# Recognizing Cytidine Deaminase with an Antibody Fv: A Residue-by-Residue Study

The target is cytidine deaminase, whose sequence is: MKTAEMLRIAREVSENAYSPYSKVRVAAVLYGEDGVYTGVNVENASFGLTVCAERIAVFKAISEGKRKFAKMLIYSPNLLPYPCGACRQVLAEFFSEDFEIIVTNGIEEEKFTLGELLPFNFKL

The starting binder is an antibody Fv, each chain numbered sequentially as shown: VH: QVQLVQSGAEVVKPGASVKVSCKASGYTFTDHILHWVRQAPGQGLEWIGSIIPFDGRANYAQKFQGRATLTVDTSISTAYMELSRLRSDDTAVYYCTRYLTPRIPTFDVWGKGTTVTVSS VL: DIVMTQTPLSLSVTPGQPASISCKSSQSLLDNDGITDLSWYLQKPGQSPQSLIYKVSNRFSGVPDRFSGSGSGTDFTLKISRVEAEDVGVYYCGQLSFLPFTFGSGTKVEIK

A model of the two together, with the target as the first chain:
Amino acid sequence: MKTAEMLRIAREVSENAYSPYSKVRVAAVLYGEDGVYTGVNVENASFGLTVCAERIAVFKAISEGKRKFAKMLIYSPNLLPYPCGACRQVLAEFFSEDFEIIVTNGIEEEKFTLGELLPFNFKL
Amino acid sequence: QVQLVQSGAEVVKPGASVKVSCKASGYTFTDHILHWVRQAPGQGLEWIGSIIPFDGRANYAQKFQGRATLTVDTSISTAYMELSRLRSDDTAVYYCTRYLTPRIPTFDVWGKGTTVTVSS
Amino acid sequence: DIVMTQTPLSLSVTPGQPASISCKSSQSLLDNDGITDLSWYLQKPGQSPQSLIYKVSNRFSGVPDRFSGSGSGTDFTLKISRVEAEDVGVYYCGQLSFLPFTFGSGTKVEIK
């Protein structure tokens, strides 16, 4: 799937973000073996219980039994949505160091591998 | 009582940076998002950005992206705004303010403001 | 960015008379949850802004009932039923529905 189509999907689903506290909307589009899985950020009054868009996308795919993924696009109209440390660690559980992550605000676009974002990830 | 106490006035030269502090008291610092708003002399209000004290995530108006930096020190219930590469049109009163809740979505408490004057 | 346009820019009001301030947004402030986060603030001379109205029409705690807000979509109004000396200052509307947050240019209210 091309980056432009992933961005189109991300723009559409980002309107569903639940972010009444920060007003920051983030969408993630996970492309894998049988299509795409989307997530949006879901904030909580207890900020430690907030779930990022990328984790929701991954958890949806995993809960449907999917295990093979090619890349993820993370979009926000408000900022460049770099994944936080907790989200990077969750992604590292399921994806290789070569897994492609695209971060965009719809104007600027940055590409990383997961390995570039987690040079010192937790391993057991 | 809920208070936001800001640092004192600053006079700075063009090209320099300034760091304004905002100390919170009377509430749980990590339960509310803090915002920064400025007001140039004789002008209206301009939103700079916000910070979530719980995890330190900040968001900025595009105009300030790359020049403004919002941080917190939760151990002393204090937020900071740093603005770099100052120019004369950055002369303003800088306010910190608290966003209350989505049920009462307003800036309910404001600091008294910190005057920043950019002068050669 | 959402432009907030206030009119008039100033009002001179006889004490006890009503005042009305208009605030128009360049796009609808209704969000996907059906909420409109349009707020009003008063900045008295030499003071920080203080909250008056949230969600278009709700008075903030301690705000006298002579203040009322109304409107929807892009058109909003603040009314003061009987202006008092303590109501002098600059009134701002602000939208907190979408980032970046934006404010009207202000309406100065004076007693004549």

Every structure and binding effect described here is a computed prediction, and none has been measured.

## CDR-H2 and the light-chain contacts at Phe47, Lys23 and Val24

The first variant combines VH F54Q with VL D37N. Its predicted affinity stands far below that of the starting design, which remains the incumbent. In the incumbent, VH Phe54 in CDR-H2 lies against the target's Phe47 and Gly48, while VL Asp37 in CDR-L1 forms a salt bridge with the target's Lys23. The model finds no trustworthy placement for the variant, so its new contacts cannot be read. A likely reason is that Gln lacks Phe's aromatic ring and Asn lacks Asp's charge, though the two effects cannot be separated.

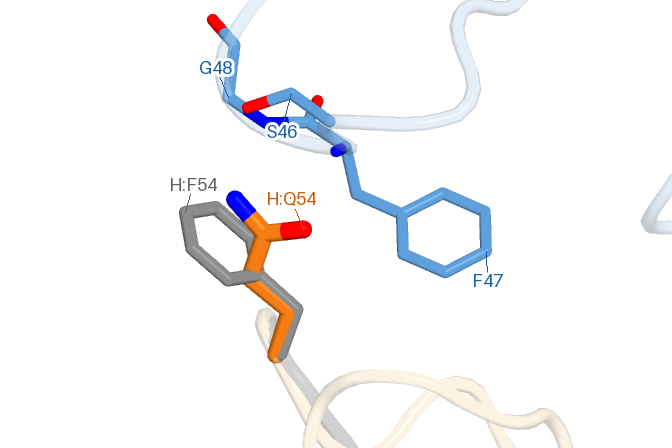
VH F54Q laid onto the earlier design's pose, near the target's Ser46, Phe47 and Gly48; the old side chain is gray, the new one orange and the target's residues blue. Only one of the repeated predictions is pictured each time, with dashes for its possible hydrogen bonds; the discussion ignores those that don't recur across predictions.

The next variant carries VH N59Q and VL L99I. The matter with this pair is simply put: it is predicted to bind the target worse, and the incumbent stays. VH Asn59, in CDR-H2, touches the target's Val24 and Leu79. VL Leu99, in CDR-L3, covers the target's Lys23, Val24 and Asn78. Again the variant's pose is too uncertain to show what replaces these contacts. Both replacements are conservative, so the contacts leave the loss unexplained.

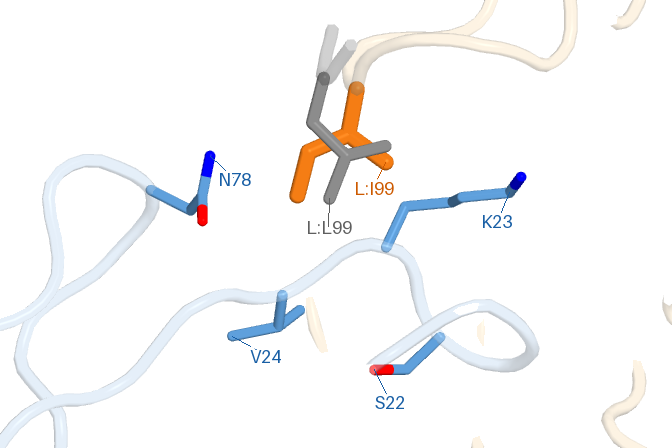
VL L99I beside the target's Ser22, Lys23, Val24 and Asn78.

## CDR-H3 over Tyr21 and CDR-L1 at Glu15

VH P105L and VL N32K come next. With them, the interface is predicted to become stronger, and this variant is the new incumbent. VH Pro105, in CDR-H3, had no steady contact with the target; Leu105 rests against the target's Tyr21. VL Asn32, in CDR-L1, had hydrogen-bonded to the target's Glu15, both side chain and backbone; Lys32 instead lies along Glu15 and Asn16. Nearby, VH Thr101 gains Tyr21 and VH Pro102 exchanges Pro20 for Ala45, while VH Tyr99 gives up its hydrogen bond to the backbone of Pro20. Lys's positive charge probably suits the acidic Glu15, but the gain belongs to the pair.

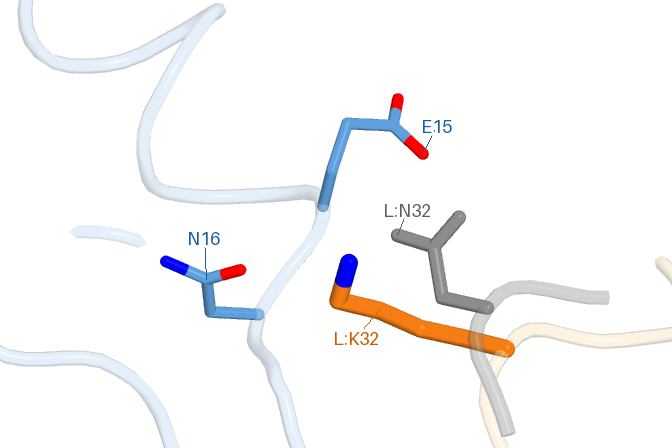
VL N32K beside the target's Glu15 and Asn16.

In the following variant, VH H32E joins VH T101N. Its affinity is predicted to move downward, so the incumbent is kept. VH His32, in CDR-H1, makes only marginal contact with the target's Phe47, and Glu32 makes no lasting contact at all. In CDR-H3, Asn101 still touches the target's Tyr21, as Thr101 did. VH Ile33 gains Ser22, whereas VL Leu99 loses Asn78. One possible cause is the placing of a negative charge near the nonpolar Phe47, although T101N may contribute too.

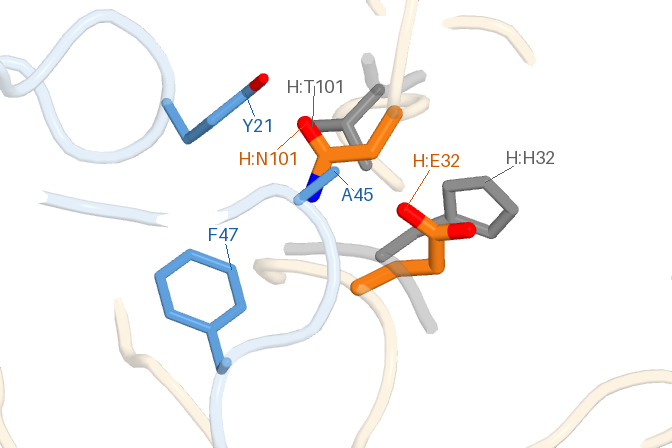
VH T101N and VH H32E near the target's Tyr21, Ala45 and Phe47.

VH R57M and VH T101M are the next replacements. Predicted affinity now stands above that of the incumbent, and the variant takes its place. Arg57, in CDR-H2, only grazed the target's Thr50; Met57 settles against Val24. In CDR-H3, Met101 keeps Thr101's contact with the target's Tyr21 and adds Phe47. VH Ile33 also picks up Ser22. The likely advantage is more nonpolar surface facing nonpolar and aromatic residues, with the credit shared between the two positions.

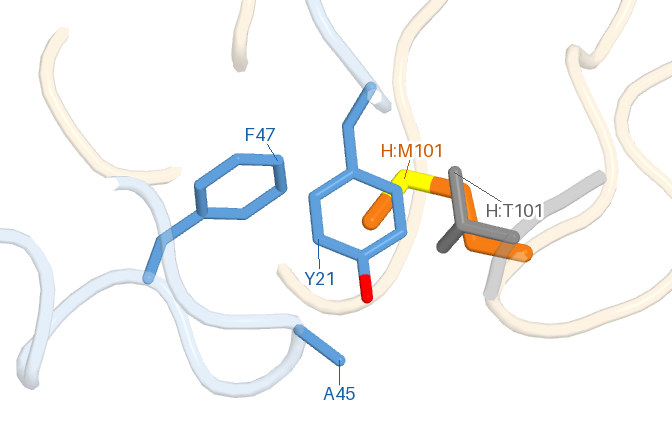
VH T101M near the target's Tyr21, Ala45 and Phe47.

## The central contacts with Tyr21, Phe47 and Lys23

Here VH Y99P is paired with VL L96E. The case is plain: the variant is predicted to bind far worse, and the incumbent is retained. VH Tyr99, in CDR-H3, rests against the target's Tyr21, a contact Pro99 does not keep. VL Leu96, in CDR-L3, gives a hydrogen bond from its backbone to the target's Lys23, and Glu96 is left with only a slight touch there. VH Ile33 and VH Met101 also lose Tyr21, and Met101 loses Phe47. New contacts appear elsewhere, including a hydrogen bond from VH Arg103 to the target's Tyr18, without rescuing the prediction. Losing an aromatic side chain opposite Tyr21 is a plausible part of the cost.

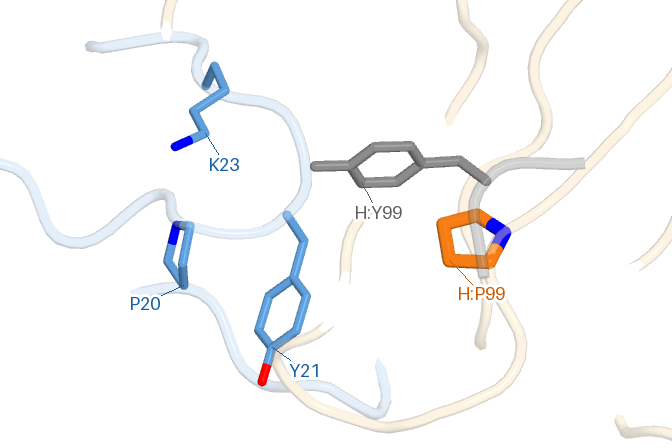
VH Y99P near the target's Pro20, Tyr21 and Lys23.

The next pair is VH I33H and VH P102I. Under these replacements the interface is predicted to become much weaker, and the incumbent does not change. Ile33, in CDR-H1, reaches the target's Tyr21, Ser22 and Phe47; Pro102, in CDR-H3, meets Tyr21 and Ala45. The variant cannot be placed reliably, so the fate of these contacts is unknown. His is more polar than Ile, which may suit this largely nonpolar patch poorly, but P102I could equally be responsible.

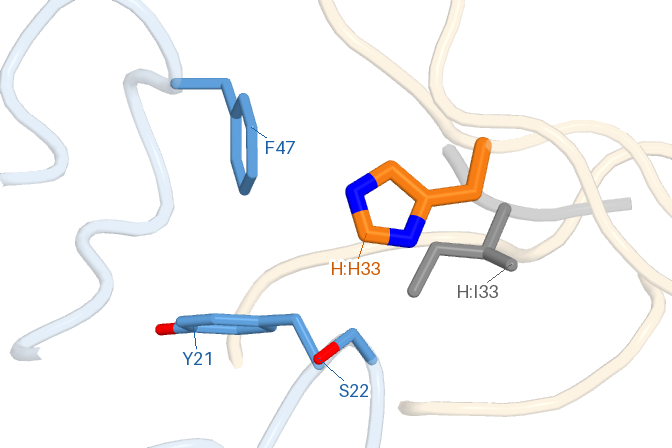
VH I33H near the target's Tyr21, Ser22 and Phe47.

VH N59Y and VH M101W follow. Predicted affinity moves sharply downward, and the incumbent holds. Before the change, Asn59 touches the target's Val24 and Leu79, while Met101 covers Tyr21 and Phe47. No dependable pose emerges for the variant, so neither new side chain can be assigned contacts. Both are much bulkier than those they replace, and the space may not accommodate them; which one matters more is not resolved.

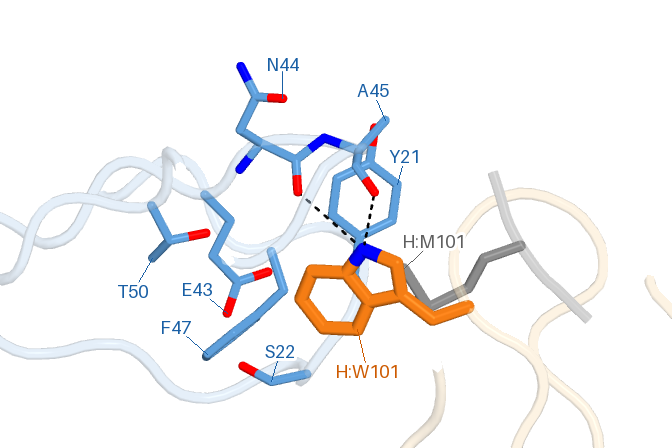
VH M101W among the target's Tyr21, Ser22, Glu43, Asn44, Ala45, Phe47 and Thr50.

## Val24 and Asn78, with the surrounding loops

VH N59V is now combined with VH Y99F. The variant's predicted affinity stands above that of the incumbent, and it becomes the design to beat. In CDR-H2, Val59 keeps the target's Val24 and trades Leu79 for Asn78. In CDR-H3, Phe99 holds the same contact with Tyr21 that Tyr99 had. VH Met101 adds Ala45, and VL Lys32 gains a hydrogen bond to Asn16. A nonpolar side chain beside Val24 probably helps, though Y99F shares in the result.

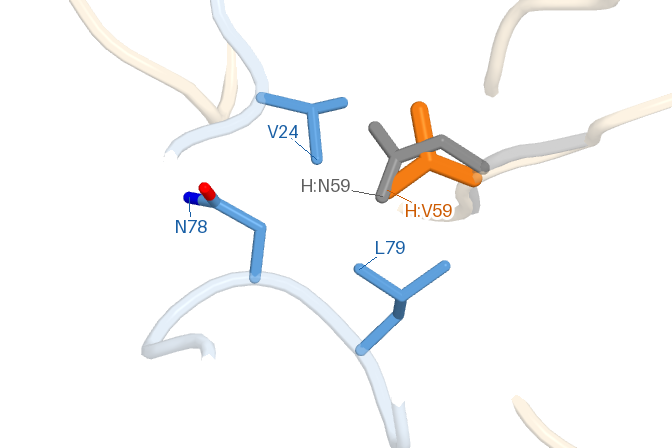
VH N59V beside the target's Val24, Asn78 and Leu79.

Two CDR-H2 replacements, VH I52Y and VH F54L, form the next variant. In brief, it is predicted to bind the target worse, and the incumbent remains. Tyr52 still lies against the target's Phe47, as Ile52 did. Leu54, however, loses Phe47 and retains only a faint contact with Gly48. Elsewhere, VH Ile33 loses Phe47, VH Met57 loses Val24 and VH Met101 loses Ala45. Leu's lack of an aromatic ring may matter opposite Phe47, but I52Y is not cleared of blame.

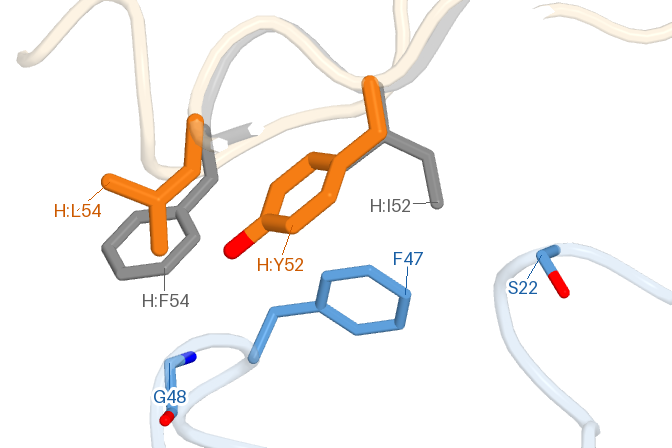
VH I52Y and VH F54L near the target's Ser22, Phe47 and Gly48.

The next variant has VH V59N and VL D33Y. Its interface is predicted to become weaker, so the incumbent is carried forward. Asn59 touches the target's Leu79 in place of Val24 and Asn78. In CDR-L1, Asp33 had rested against Tyr18; Tyr33 keeps that contact, adds Ser19 and Pro20, and hydrogen-bonds to the backbone of Ala17 and Ser19. VL Lys32 shifts to the backbones of Glu15 and Ala17, losing its hydrogen bond to Asn16. These added light-chain contacts do not explain a decline; the loss of nonpolar Val beside Val24 may.

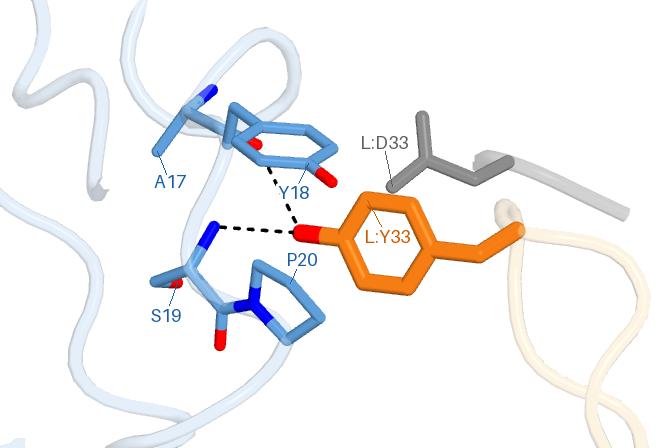
VL D33Y near the target's Ala17, Tyr18, Ser19 and Pro20.

VH V59Y and VL L99T are then tried together. Predicted affinity moves downward, leaving the incumbent in place. Tyr59 touches the target's Val24 and Leu79 but not Asn78. In CDR-L3, Thr99 stays against Lys23 and Val24, hydrogen-bonds to the backbone of Lys23, and offers its own backbone to Asn78. VH Met57 moves from Val24 to Cys84, VH Pro102 loses Ala45, and VH Gln62 gains a hydrogen bond to Glu108. Thr's smaller nonpolar surface may outweigh its new hydrogen bonds, although V59Y is an equally open suspect.

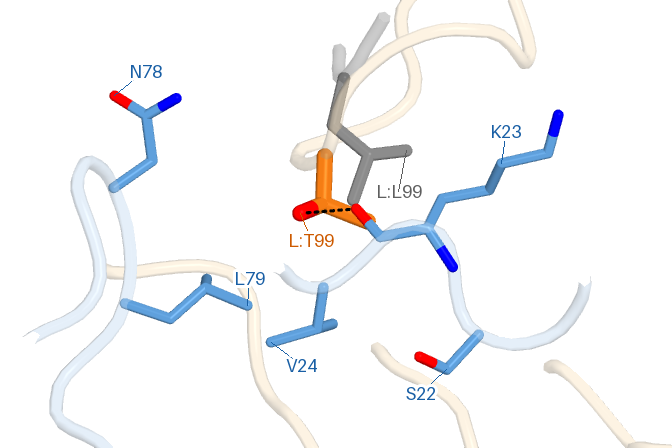
VL L99T near the target's Ser22, Lys23, Val24, Asn78 and Leu79.

## Tyr21, Ala45 and Phe47 revisited, with Glu15

VH I33M and VH M101Y make up the next variant. Predicted affinity stands below that of the incumbent, which is kept. In CDR-H1, Met33 touches only the target's Ser22, whereas Ile33 also reached Tyr21 and Phe47. In CDR-H3, Tyr101 preserves all of Met101's contacts, with Tyr21, Ala45 and Phe47. The visible loss is therefore at position 33, and it may account for the decline, but the pairing leaves M101Y untested alone.

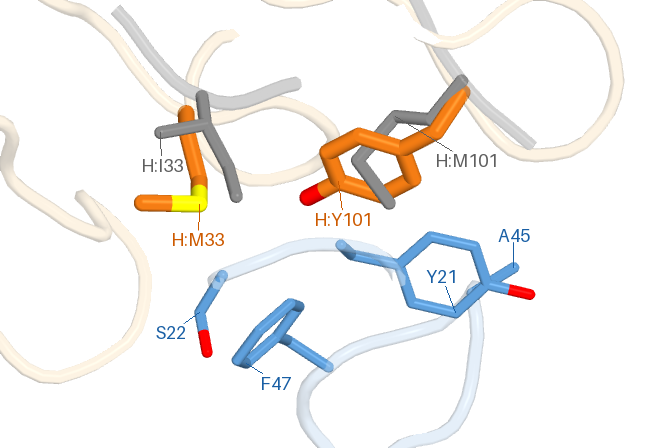
VH M101Y and VH I33M near the target's Tyr21, Ser22, Ala45 and Phe47.

VH M101N is joined by VL K32N. The verdict on this variant is that it is predicted to bind far worse, and the incumbent stands. Asn101 has no steady contact with the target, so Tyr21, Ala45 and Phe47 all lose Met101. VL Asn32 hydrogen-bonds to Glu15, but Lys32's hydrogen bond to Asn16 disappears, and VL Asp33 loses Tyr18. Asn is shorter and more polar than Met, a probable handicap at this nonpolar site, with K32N possibly adding to it.

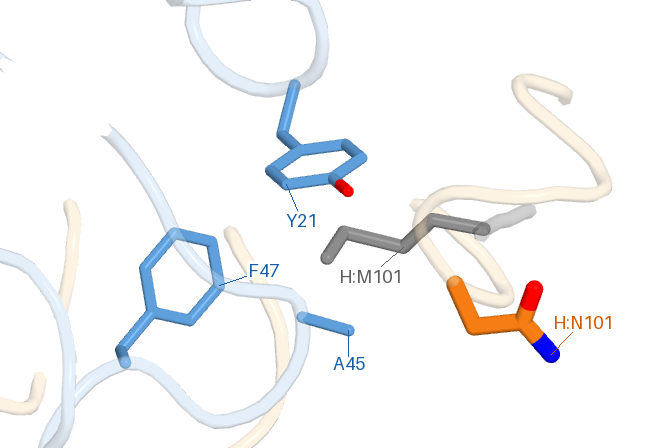
VH M101N near the target's Tyr21, Ala45 and Phe47.

The last incumbent is the overall best, and is predicted to bind far better than the starting design. It carries VH R57M, N59V, Y99F, T101M and P105L, with VL N32K: VH: QVQLVQSGAEVVKPGASVKVSCKASGYTFTDHILHWVRQAPGQGLEWIGSIIPFDGMAVYAQKFQGRATLTVDTSISTAYMELSRLRSDDTAVYYCTRFLMPRILTFDVWGKGTTVTVSS VL: DIVMTQTPLSLSVTPGQPASISCKSSQSLLDKDGITDLSWYLQKPGQSPQSLIYKVSNRFSGVPDRFSGSGSGTDFTLKISRVEAEDVGVYYCGQLSFLPFTFGSGTKVEIK

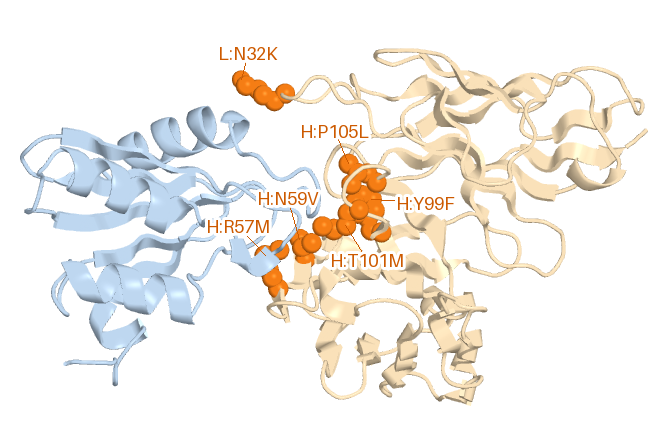
The whole final complex, with the target pale blue, the binder pale orange and the side chains that differ from the start shown as orange spheres.

## What this target wants from a binder

The predictions favor a nonpolar heavy-chain surface over the target's Tyr21, Ala45 and Phe47. VH position 101 is the most thoroughly explored: Met is favored, while variants with Asn, Trp or Tyr there all fare worse. Ile is favored at VH 33 over His or Met, and Phe at VH 54 over Gln or Leu. An aromatic side chain suits VH 99, where Phe serves and Pro accompanies a large loss. Leu at VH 105 adds to the cover over Tyr21.

Beside Val24, the predictions favor compact, nonpolar Val at VH 59; variants with Asn, Gln or Tyr do less well. Met at VH 57 supports the same area.

On the light chain, they favor Lys at position 32, near Glu15 and Asn16, and keeping Asp37 for its salt bridge with Lys23. Leu96 and Leu99 are also best kept, since no variant replacing either improves the prediction.

What to avoid is polar or oversized side chains in the nonpolar center, and trusting added hydrogen bonds to make up for lost nonpolar contact. Because every variant changes two positions at once, each of these preferences is an inference from pairs, firmest where several variants agree.